# Side chains at the interface of a minibinder and a DUF5959 protein

A tryptophan sat on a strand of the target, offering its broad ring to a binder, with a phenylalanine beside it and charged residues around it. That target was a DUF5959 family protein from an unclassified Streptomyces, and its partner was a 66-residue minibinder. All structures and binding outcomes here were predictions, with no affinity measurements behind them.

The target sequence: MVEDPIDLIRLEGDGNSVILRITGKEERKRPTEADCLVGEFVVDTPFVRGALETWVFPEDLRQWQQALDSLDAGQDLAWREGQRAPWLFIELDEDGRCQVTINDNSMSLTTMTVTVPLPDAWFDDAYRRLDLVWETWPMTED

The starting binder: GVVARYIFQFNPNEVFEVVVTQEGDSIVVKVYDDGTEVVEFEYDEPFSEEQVEDIDDNVKYYLARL

In silico complex, binder last:
Amino acid sequence: MVEDPIDLIRLEGDGNSVILRITGKEERKRPTEADCLVGEFVVDTPFVRGALETWVFPEDLRQWQQALDSLDAGQDLAWREGQRAPWLFIELDEDGRCQVTINDNSMSLTTMTVTVPLPDAWFDDAYRRLDLVWETWPMTED
Amino acid sequence: GVVARYIFQFNPNEVFEVVVTQEGDSIVVKVYDDGTEVVEFEYDEPFSEEQVEDIDDNVKYYLARL
């Protein structure tokens, strides 16, 4: 099955970008018949370029919607806080910008923070991307 | 009884003990963090060396979700 990738998360501006690109769904046979998505964080700045593979679990998408609601309401966003999967933190700043932190808790043990603008138009786009991921890759839990 | 026991390294700072036990025609995989069980799953077939990569993939999968 071949489907086009979808960027679930797309934070960009001022020469920096942080993207979570979903490339497909993985059907797992063991130990249970459960689905997850496969994706990649892609970070691009004037001095750092990198990619970090990640599974995206069904609960992660639900938590992403909740996190978007919080950020849209003016609160900082923490996605997958406390999990071993790569996590994302967005701290609101002055003048319509934010600090985006990504952590790889696997072998690299690397954390990075980049600044991007966060205009109001970004939220409608973010919700649309989430809806598209859900529609494109419906997932079975447990 | 125990058919395999090894260390799974999630990152340089986190290691887990994996214990594979055969129970009849199936195996039970348990993963321990400093002696505390944190993951458990089963295969409906006897242990074979070919399963080890699949076991490690599932161990990583469950740990990533925690």
């Amino acid at each position: 099955m071949v489907e086009d990738p979808i960027d679930l998360i797309r934070l960009e501006g001022d020469g920096n970008s942080v993207i979570l690109r979903i490339t497909g769904k993985e059907e797992r046979k063991r130990p249970t018949e459960a689905d997850c998505l496969v994706g990649e964080f892609v970070v691009d700045t004037p001095f750092v370029r990198g990619a970090l593979e990640t599974w995206v679990f069904p609960e992660d998408l639900r938590q992403w919607q909740q996190a978007l609601d919080s950020l849209d309401a003016g609160q900082d966003l923490a996605w997958r806080e406390g999990q071993r999967a790569p996590w994302l933190f967005i701290e609101l700043d002055e003048d319509g910008r934010c600090q985006v932190t990504i952590n790889d808790n696997s072998m690299s043990l690397t954390t990075m923070t980049v600044t991007v603008p966060l205009p109001d138009a970004w939220f409608d786009d973010a919700y649309r991307r989430l809806d598209l991921v859900w529609e494109t890759w419906p997932m079975t839990e447990d | 009884g125990v058919v395999a026991r090894y260390i799974f390294q999630f990152n340089p700072n986190e290691v887990f003990e994996v214990v594979v036990t055969q129970e009849g025609d199936s195996i039970v995989v348990k993963v321990y963090d400093d002696g505390t069980e944190v993951v458990e799953f089963e295969y409906d077939e006897p242990f074979s060396e070919e399963q080890v990569e699949d076991i490690d993939d599932n161990v990583k999968y469950y740990l990533a979700r925690l």

At the outset, the binder's helix lay against target Trp55 and Phe57. Its first two strands and their connecting loop met target Arg84 and the loop from Asn105 to Leu109, while its fourth strand touched target Arg30 and Pro31. Each candidate made replacements in the working design, the best binder so far, and was compared with it.

## Pro12Thr, Asn13Lys and Arg65Leu

The first candidate combined Pro12Thr, Asn13Lys and Arg65Leu, and predicted binding was greatly reduced. In the binder's loop, Pro12 had rested on target Met107 and Leu109, while Asn13 only grazed the latter. On the helix, Arg65 had reached target Phe57 and Glu59. No reliable bound arrangement emerged, and the blame could not be divided.

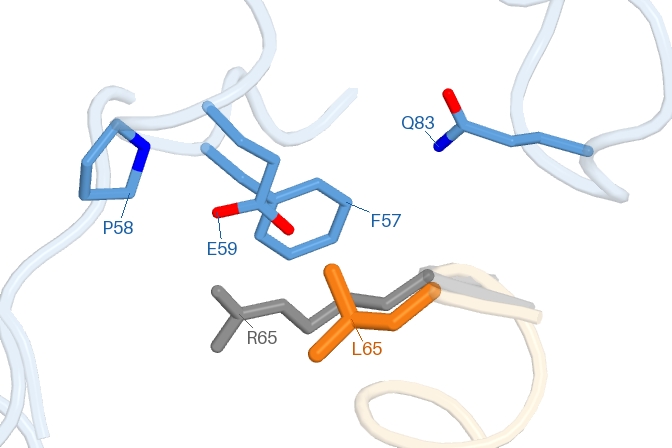
Arg65Leu overlaid on the earlier pose near target Phe57 and Glu59, with the old side chain gray, the new one orange and target residues blue. These views use one predicted model apiece and draw its polar contacts as dashes; the discussion ignores those that don't recur across predictions.

## Arg65Leu

With Arg65Leu alone, predicted binding was again greatly reduced, and the binder could not be placed reliably. Arginine had both leaned on target Phe57 and formed a salt bridge with target Glu59. Leucine offered hydrocarbon without charge, suggesting that a greasy contact was not enough here.

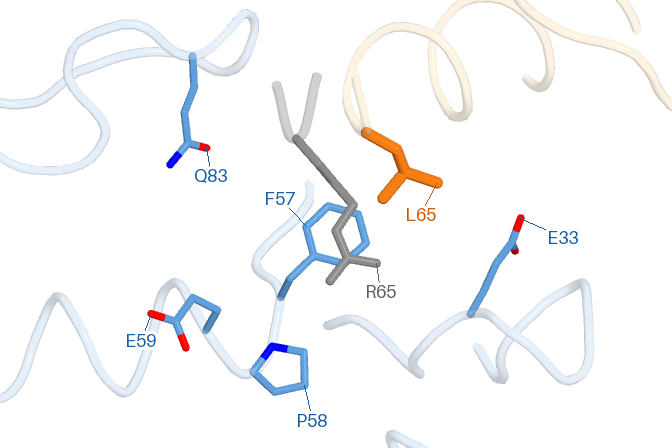
Arg65Leu beside target Phe57, Pro58 and Glu59.

## Leu63Ile

Leu63Ile, on the helix, reduced predicted binding. Leucine had lain against target Arg84, which isoleucine scarcely reached, and binder Ala64 lost contact with target Trp55. New contacts with target Arg28 and Arg30 did not compensate. Branching next to the backbone may have suited this position poorly.

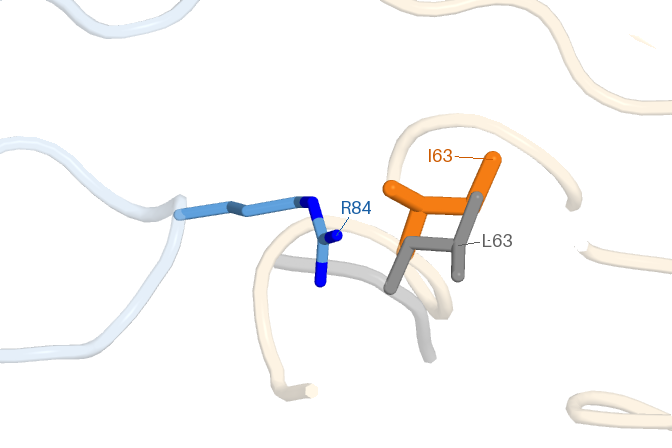
Leu63Ile next to target Arg84.

## Phe10Leu, Tyr43Leu and Leu63Asp

Predicted binding was sharply reduced by Phe10Leu, Tyr43Leu and Leu63Asp together. Binder Phe10 and Leu63 had both pressed on target Arg84, and binder Tyr43 on target Arg30. Removing two rings and charging a nonpolar position plausibly cost packing, but there was no dependable complex to inspect.

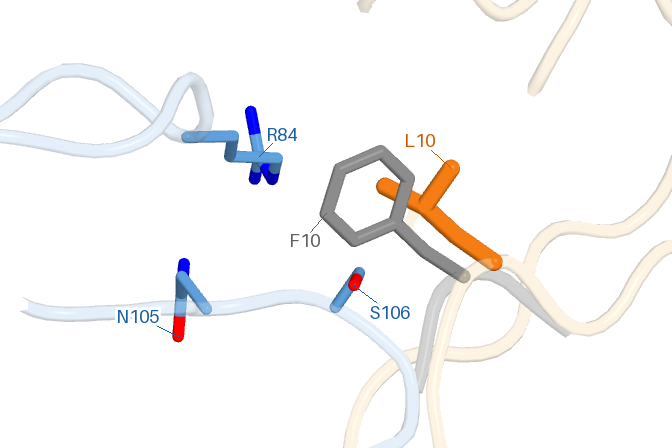
Phe10Leu superimposed on the earlier pose, with target Arg84, Asn105 and Ser106.

## Phe10Tyr, Tyr43Trp and Leu63Glu

The same positions then took Phe10Tyr, Tyr43Trp and Leu63Glu, and predicted binding was greatly reduced. Although the rings remained, the binder's placement was again uncertain. Both candidates put an acid at binder position 63, a possible culprit despite the positive target Arg84 nearby, but neither isolated it.

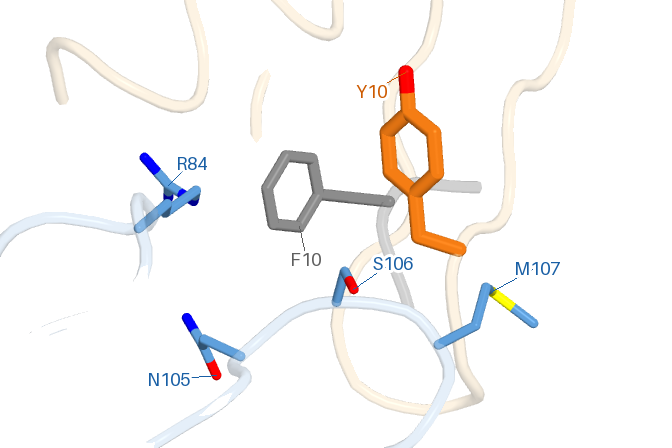
Phe10Tyr laid onto the earlier pose, with target Arg84, Ser106 and Met107.

## Asn11Val

Asn11Val, on the first strand, left predicted binding reduced. Asparagine had hydrogen-bonded to the backbone of target Asn105 and touched target Ser106 and Leu109. Valine kept only the Ser106 contact, and binder Pro12 came off target Met107. The amide probably helped align the binder with this loop.

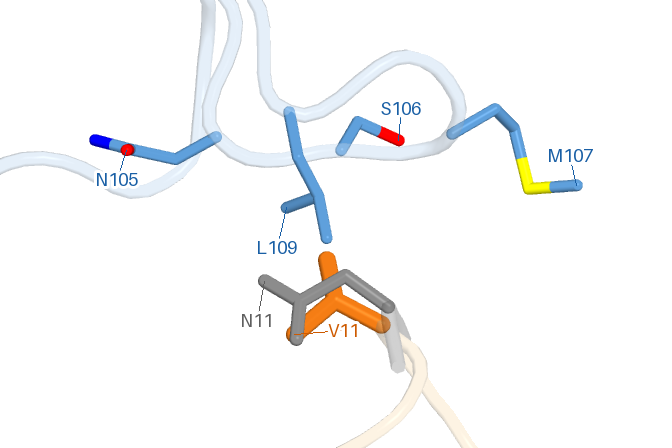
Asn11Val facing target Asn105, Ser106, Met107 and Leu109.

## Ala64Lys

After Ala64Lys, on the helix, predicted binding was essentially unchanged. Lysine gave up alanine's backbone hydrogen bond with target Ala85, but gained one to target Trp55 and a salt bridge with target Glu26. The binder shifted, and its Asn11 lost hold of target Asn105. Gains and losses apparently cancelled, and the starting binder remained the working design.

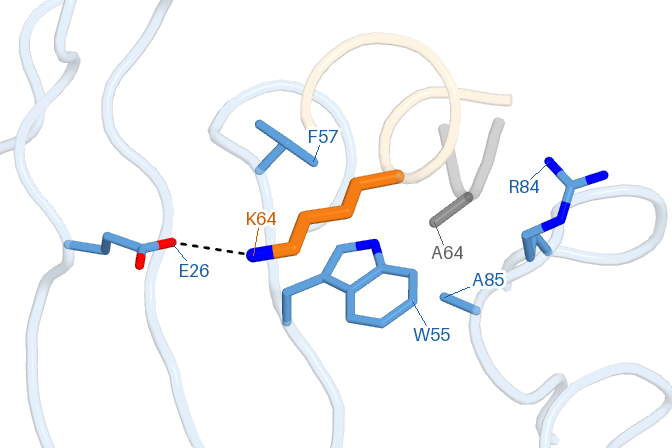
Ala64Lys among target Glu26, Trp55, Phe57 and Ala85.

## Val38Ile, Tyr61Arg and Leu66Ile

Val38Ile, Tyr61Arg and Leu66Ile together improved predicted binding. On the helix, tyrosine had rested against target Arg28, Cys36, Trp55 and Phe57. Arginine kept the aromatic partners and added salt bridges to target Glu26 and Glu33, although it approached the positive target Lys29, and binder Asp57 and Asn58 let go of target Arg28.

Binder positions 38 and 66 made little or no contact before or after, so arginine was the likeliest contributor, though untested alone. All three replacements were carried forward.

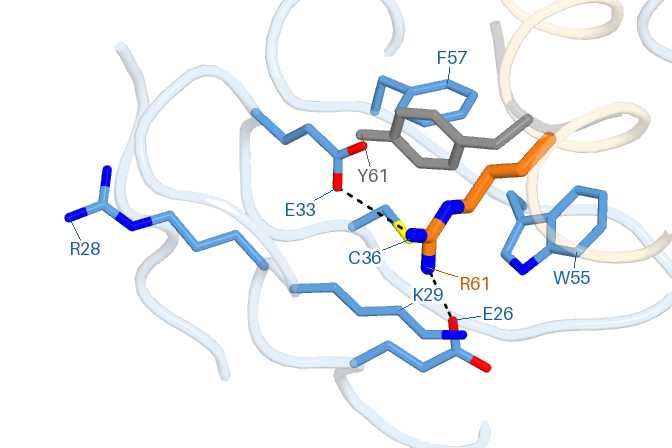
Tyr61Arg surrounded by target Glu26, Lys29, Glu33, Trp55 and Phe57.

## Ala64Ser

Ala64Ser left predicted binding about the same. Like alanine, serine sat against target Ala85 and shared a backbone hydrogen bond with it. The hydroxyl found no evident target partner, and alanine stayed.

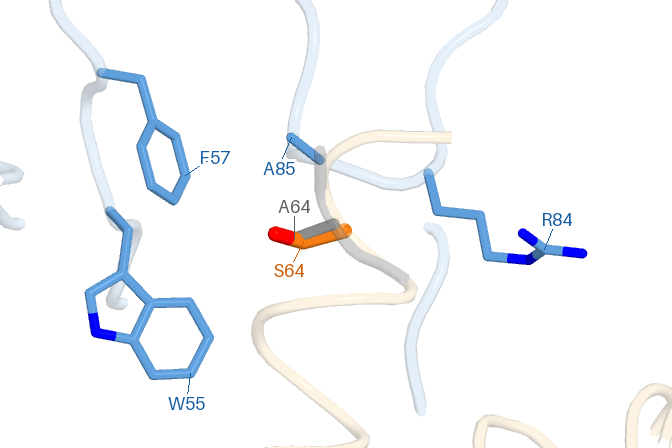
Ala64Ser near target Trp55, Arg84 and Ala85.

## Asp57Glu

Predicted binding improved with Asp57Glu, on the helix. Both acids touched target Trp55, and glutamate also came near the like charge of target Glu26. Its extra methylene may have fitted the ring better, but the contacts did not explain the gain. Glutamate entered the working design.

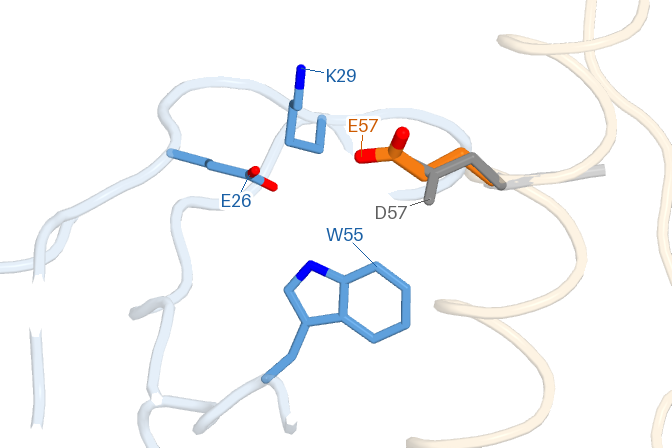
Asp57Glu with target Glu26, Lys29 and Trp55.

## Asn58Asp

One position along, Asn58Asp improved predicted binding. Asparagine had simply rested on target Arg30, whereas aspartate, similar in shape but negative, formed salt bridges with target Lys29 and Arg30. Binder Arg65 also gained target Asp142 as a partner. These charge pairs seemingly outweighed the fourth strand's lost packing on target Arg30 and Pro31, and the replacement was kept.

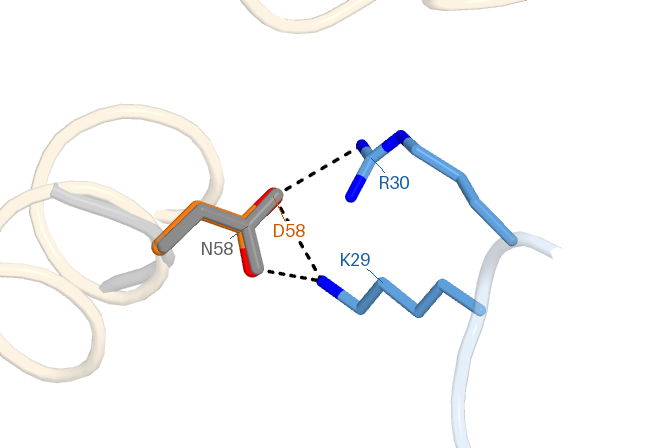
Asn58Asp beside target Lys29 and Arg30.

## Ala64Ser

In this updated background, Ala64Ser again left predicted binding effectively unchanged. The contacts with target Ala85 persisted, as might be expected when the hydrogen bond belonged to the backbone. Serine was not adopted.

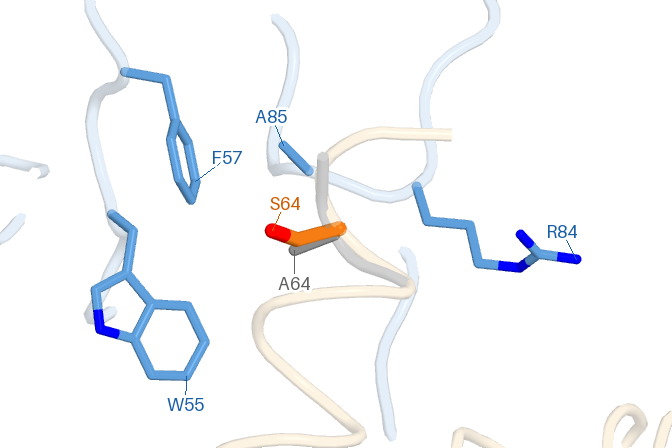
Ala64Ser with target Trp55, Phe57 and Ala85.

## Phe10Ser, Tyr43Phe and Arg65Gln

The candidate carrying Phe10Ser, Tyr43Phe and Arg65Gln had reduced predicted binding. Serine exchanged the ring's packing on target Arg84, Asn105 and Ser106 for a backbone hydrogen bond with target Met107. Glutamine still touched target Phe57 but lacked the salt bridges to target Glu59 and Asp142. Either loss could have mattered, while binder position 43 remained peripheral.

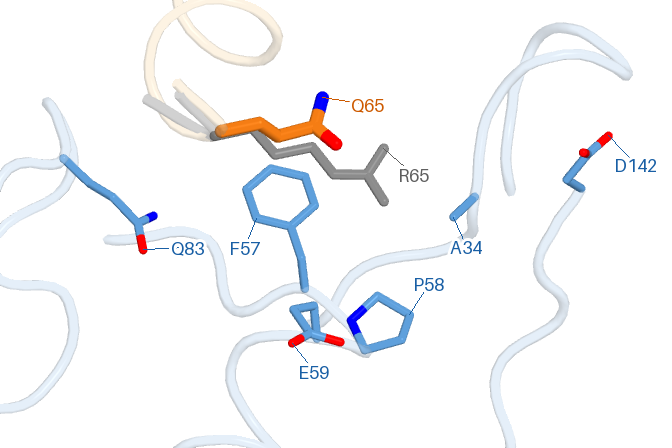
Arg65Gln near target Phe57, Glu59 and Asp142.

## Phe16Ser

Phe16Ser, on the second strand, greatly reduced predicted binding. Yet phenylalanine had only brushed target Arg84, and serine hydrogen-bonded to it. Elsewhere, binder Gln9 lost target Met107, and binder Asn11 lost target Ser106 and changed its bonding to target Asn105. Perhaps the ring had braced the binder's own sheet, positioning those residues.

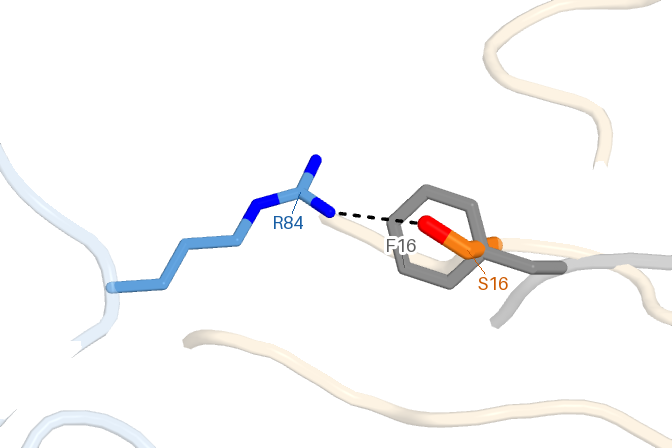
Phe16Ser alongside target Arg84.

## Glu42Gln

Predicted binding held roughly steady with Glu42Gln, on the fourth strand. Both residues made a backbone hydrogen bond to target Arg30, so the side chain's charge appeared dispensable. The working design retained glutamate.

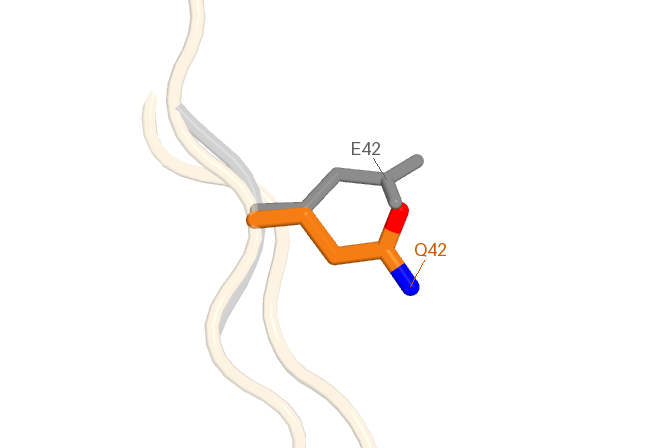
Glu42Gln, with no target residue near enough to draw.

## Phe16Tyr, Phe41Leu and Arg65Lys

When Phe16Tyr, Phe41Leu and Arg65Lys were combined, predicted binding was strongly reduced. Tyrosine gained a hydrogen bond to target Arg84, but leucine largely lost phenylalanine's contact with target Arg30. Lysine stayed on target Phe57 yet, despite its charge, bridged to neither target Glu59 nor Asp142. Arginine's reach and forked tip may have mattered, though this candidate could not separate the effects.

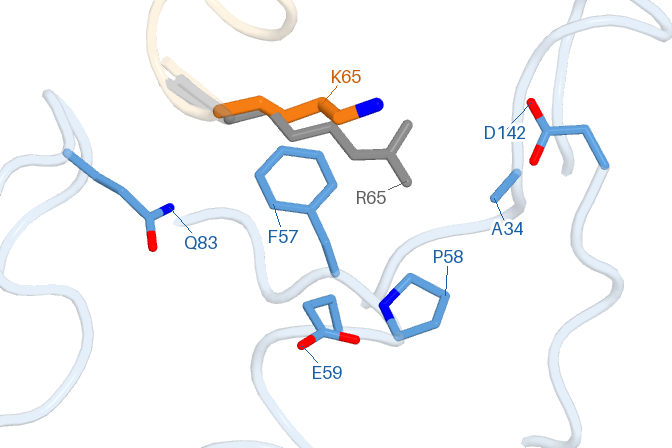
Arg65Lys with target Phe57, Glu59 and Asp142.

## Thr36Val

Thr36Val made no appreciable difference to predicted binding. Neither side chain on this part of the fourth strand engaged the target consistently, and the replacement was not kept.

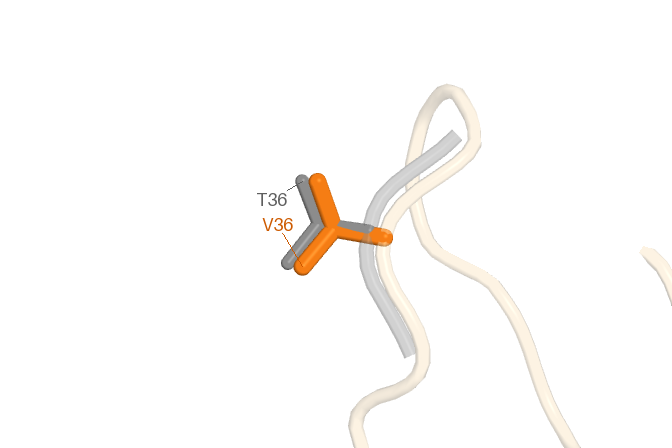
Thr36Val, with no target residue within drawing range.

## Tyr43Trp, Arg61Ile and Arg65Tyr

With Tyr43Trp, Arg61Ile and Arg65Tyr, predicted binding was greatly reduced. The binder shifted: tryptophan settled on target Arg30, isoleucine on target Pro31 and Trp55, and tyrosine packed broadly and hydrogen-bonded to target Thr54 and Trp55. However, the salt bridges to target Glu26, Glu59 and Asp142 vanished, and the new contacts apparently could not substitute.

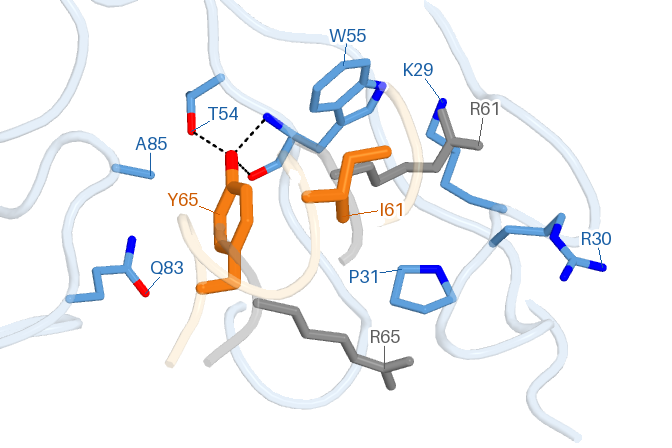
Arg65Tyr and Arg61Ile among target Pro31, Thr54, Trp55 and Ala85.

## The resulting design

The best design overall carried Val38Ile, Asp57Glu, Asn58Asp, Tyr61Arg and Leu66Ile. Its predicted binding was greatly improved over the start, and its interface was modelled with confidence.

Its sequence: GVVARYIFQFNPNEVFEVVVTQEGDSIVVKVYDDGTEIVEFEYDEPFSEEQVEDIDEDVKRYLARI

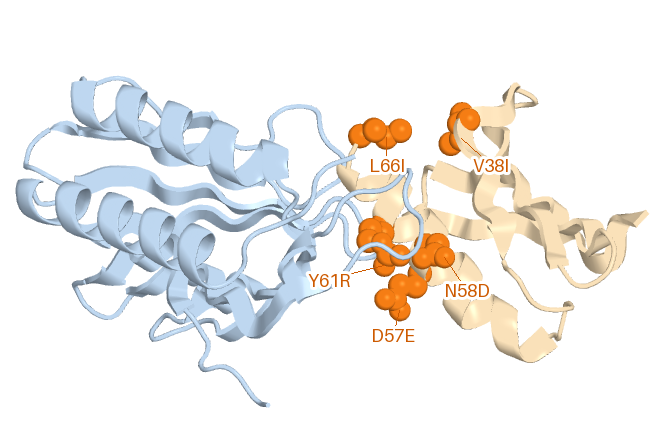
The whole final complex, with the target pale blue, the binder pale orange and side chains that differ from the start as orange spheres.

## What this target wanted from a binder

The predictions favored a helix that covered target Trp55 and Phe57 while pairing with the surrounding charges. Binder Arg61 and Arg65 did both jobs, the first ultimately reaching target Glu26 and the second target Glu59 and Asp142. Aspartate suited binder position 58, facing target Lys29 and Arg30, and glutamate outperformed aspartate at binder position 57.

Around target Arg84 and the Asn105 loop, the predictions favored keeping the binder's Asn11 amide, Leu63 shape and Phe16 ring. Binder Phe10 and Pro12 also packed there, though neither was replaced alone. Binder positions 36, 42 and 64 tolerated the replacements tried.

The changes to avoid, by these predictions, were giving up binder Arg65, even for lysine, and trading established packing for a polar group, since a new hydrogen bond alone did not guarantee improved predicted binding.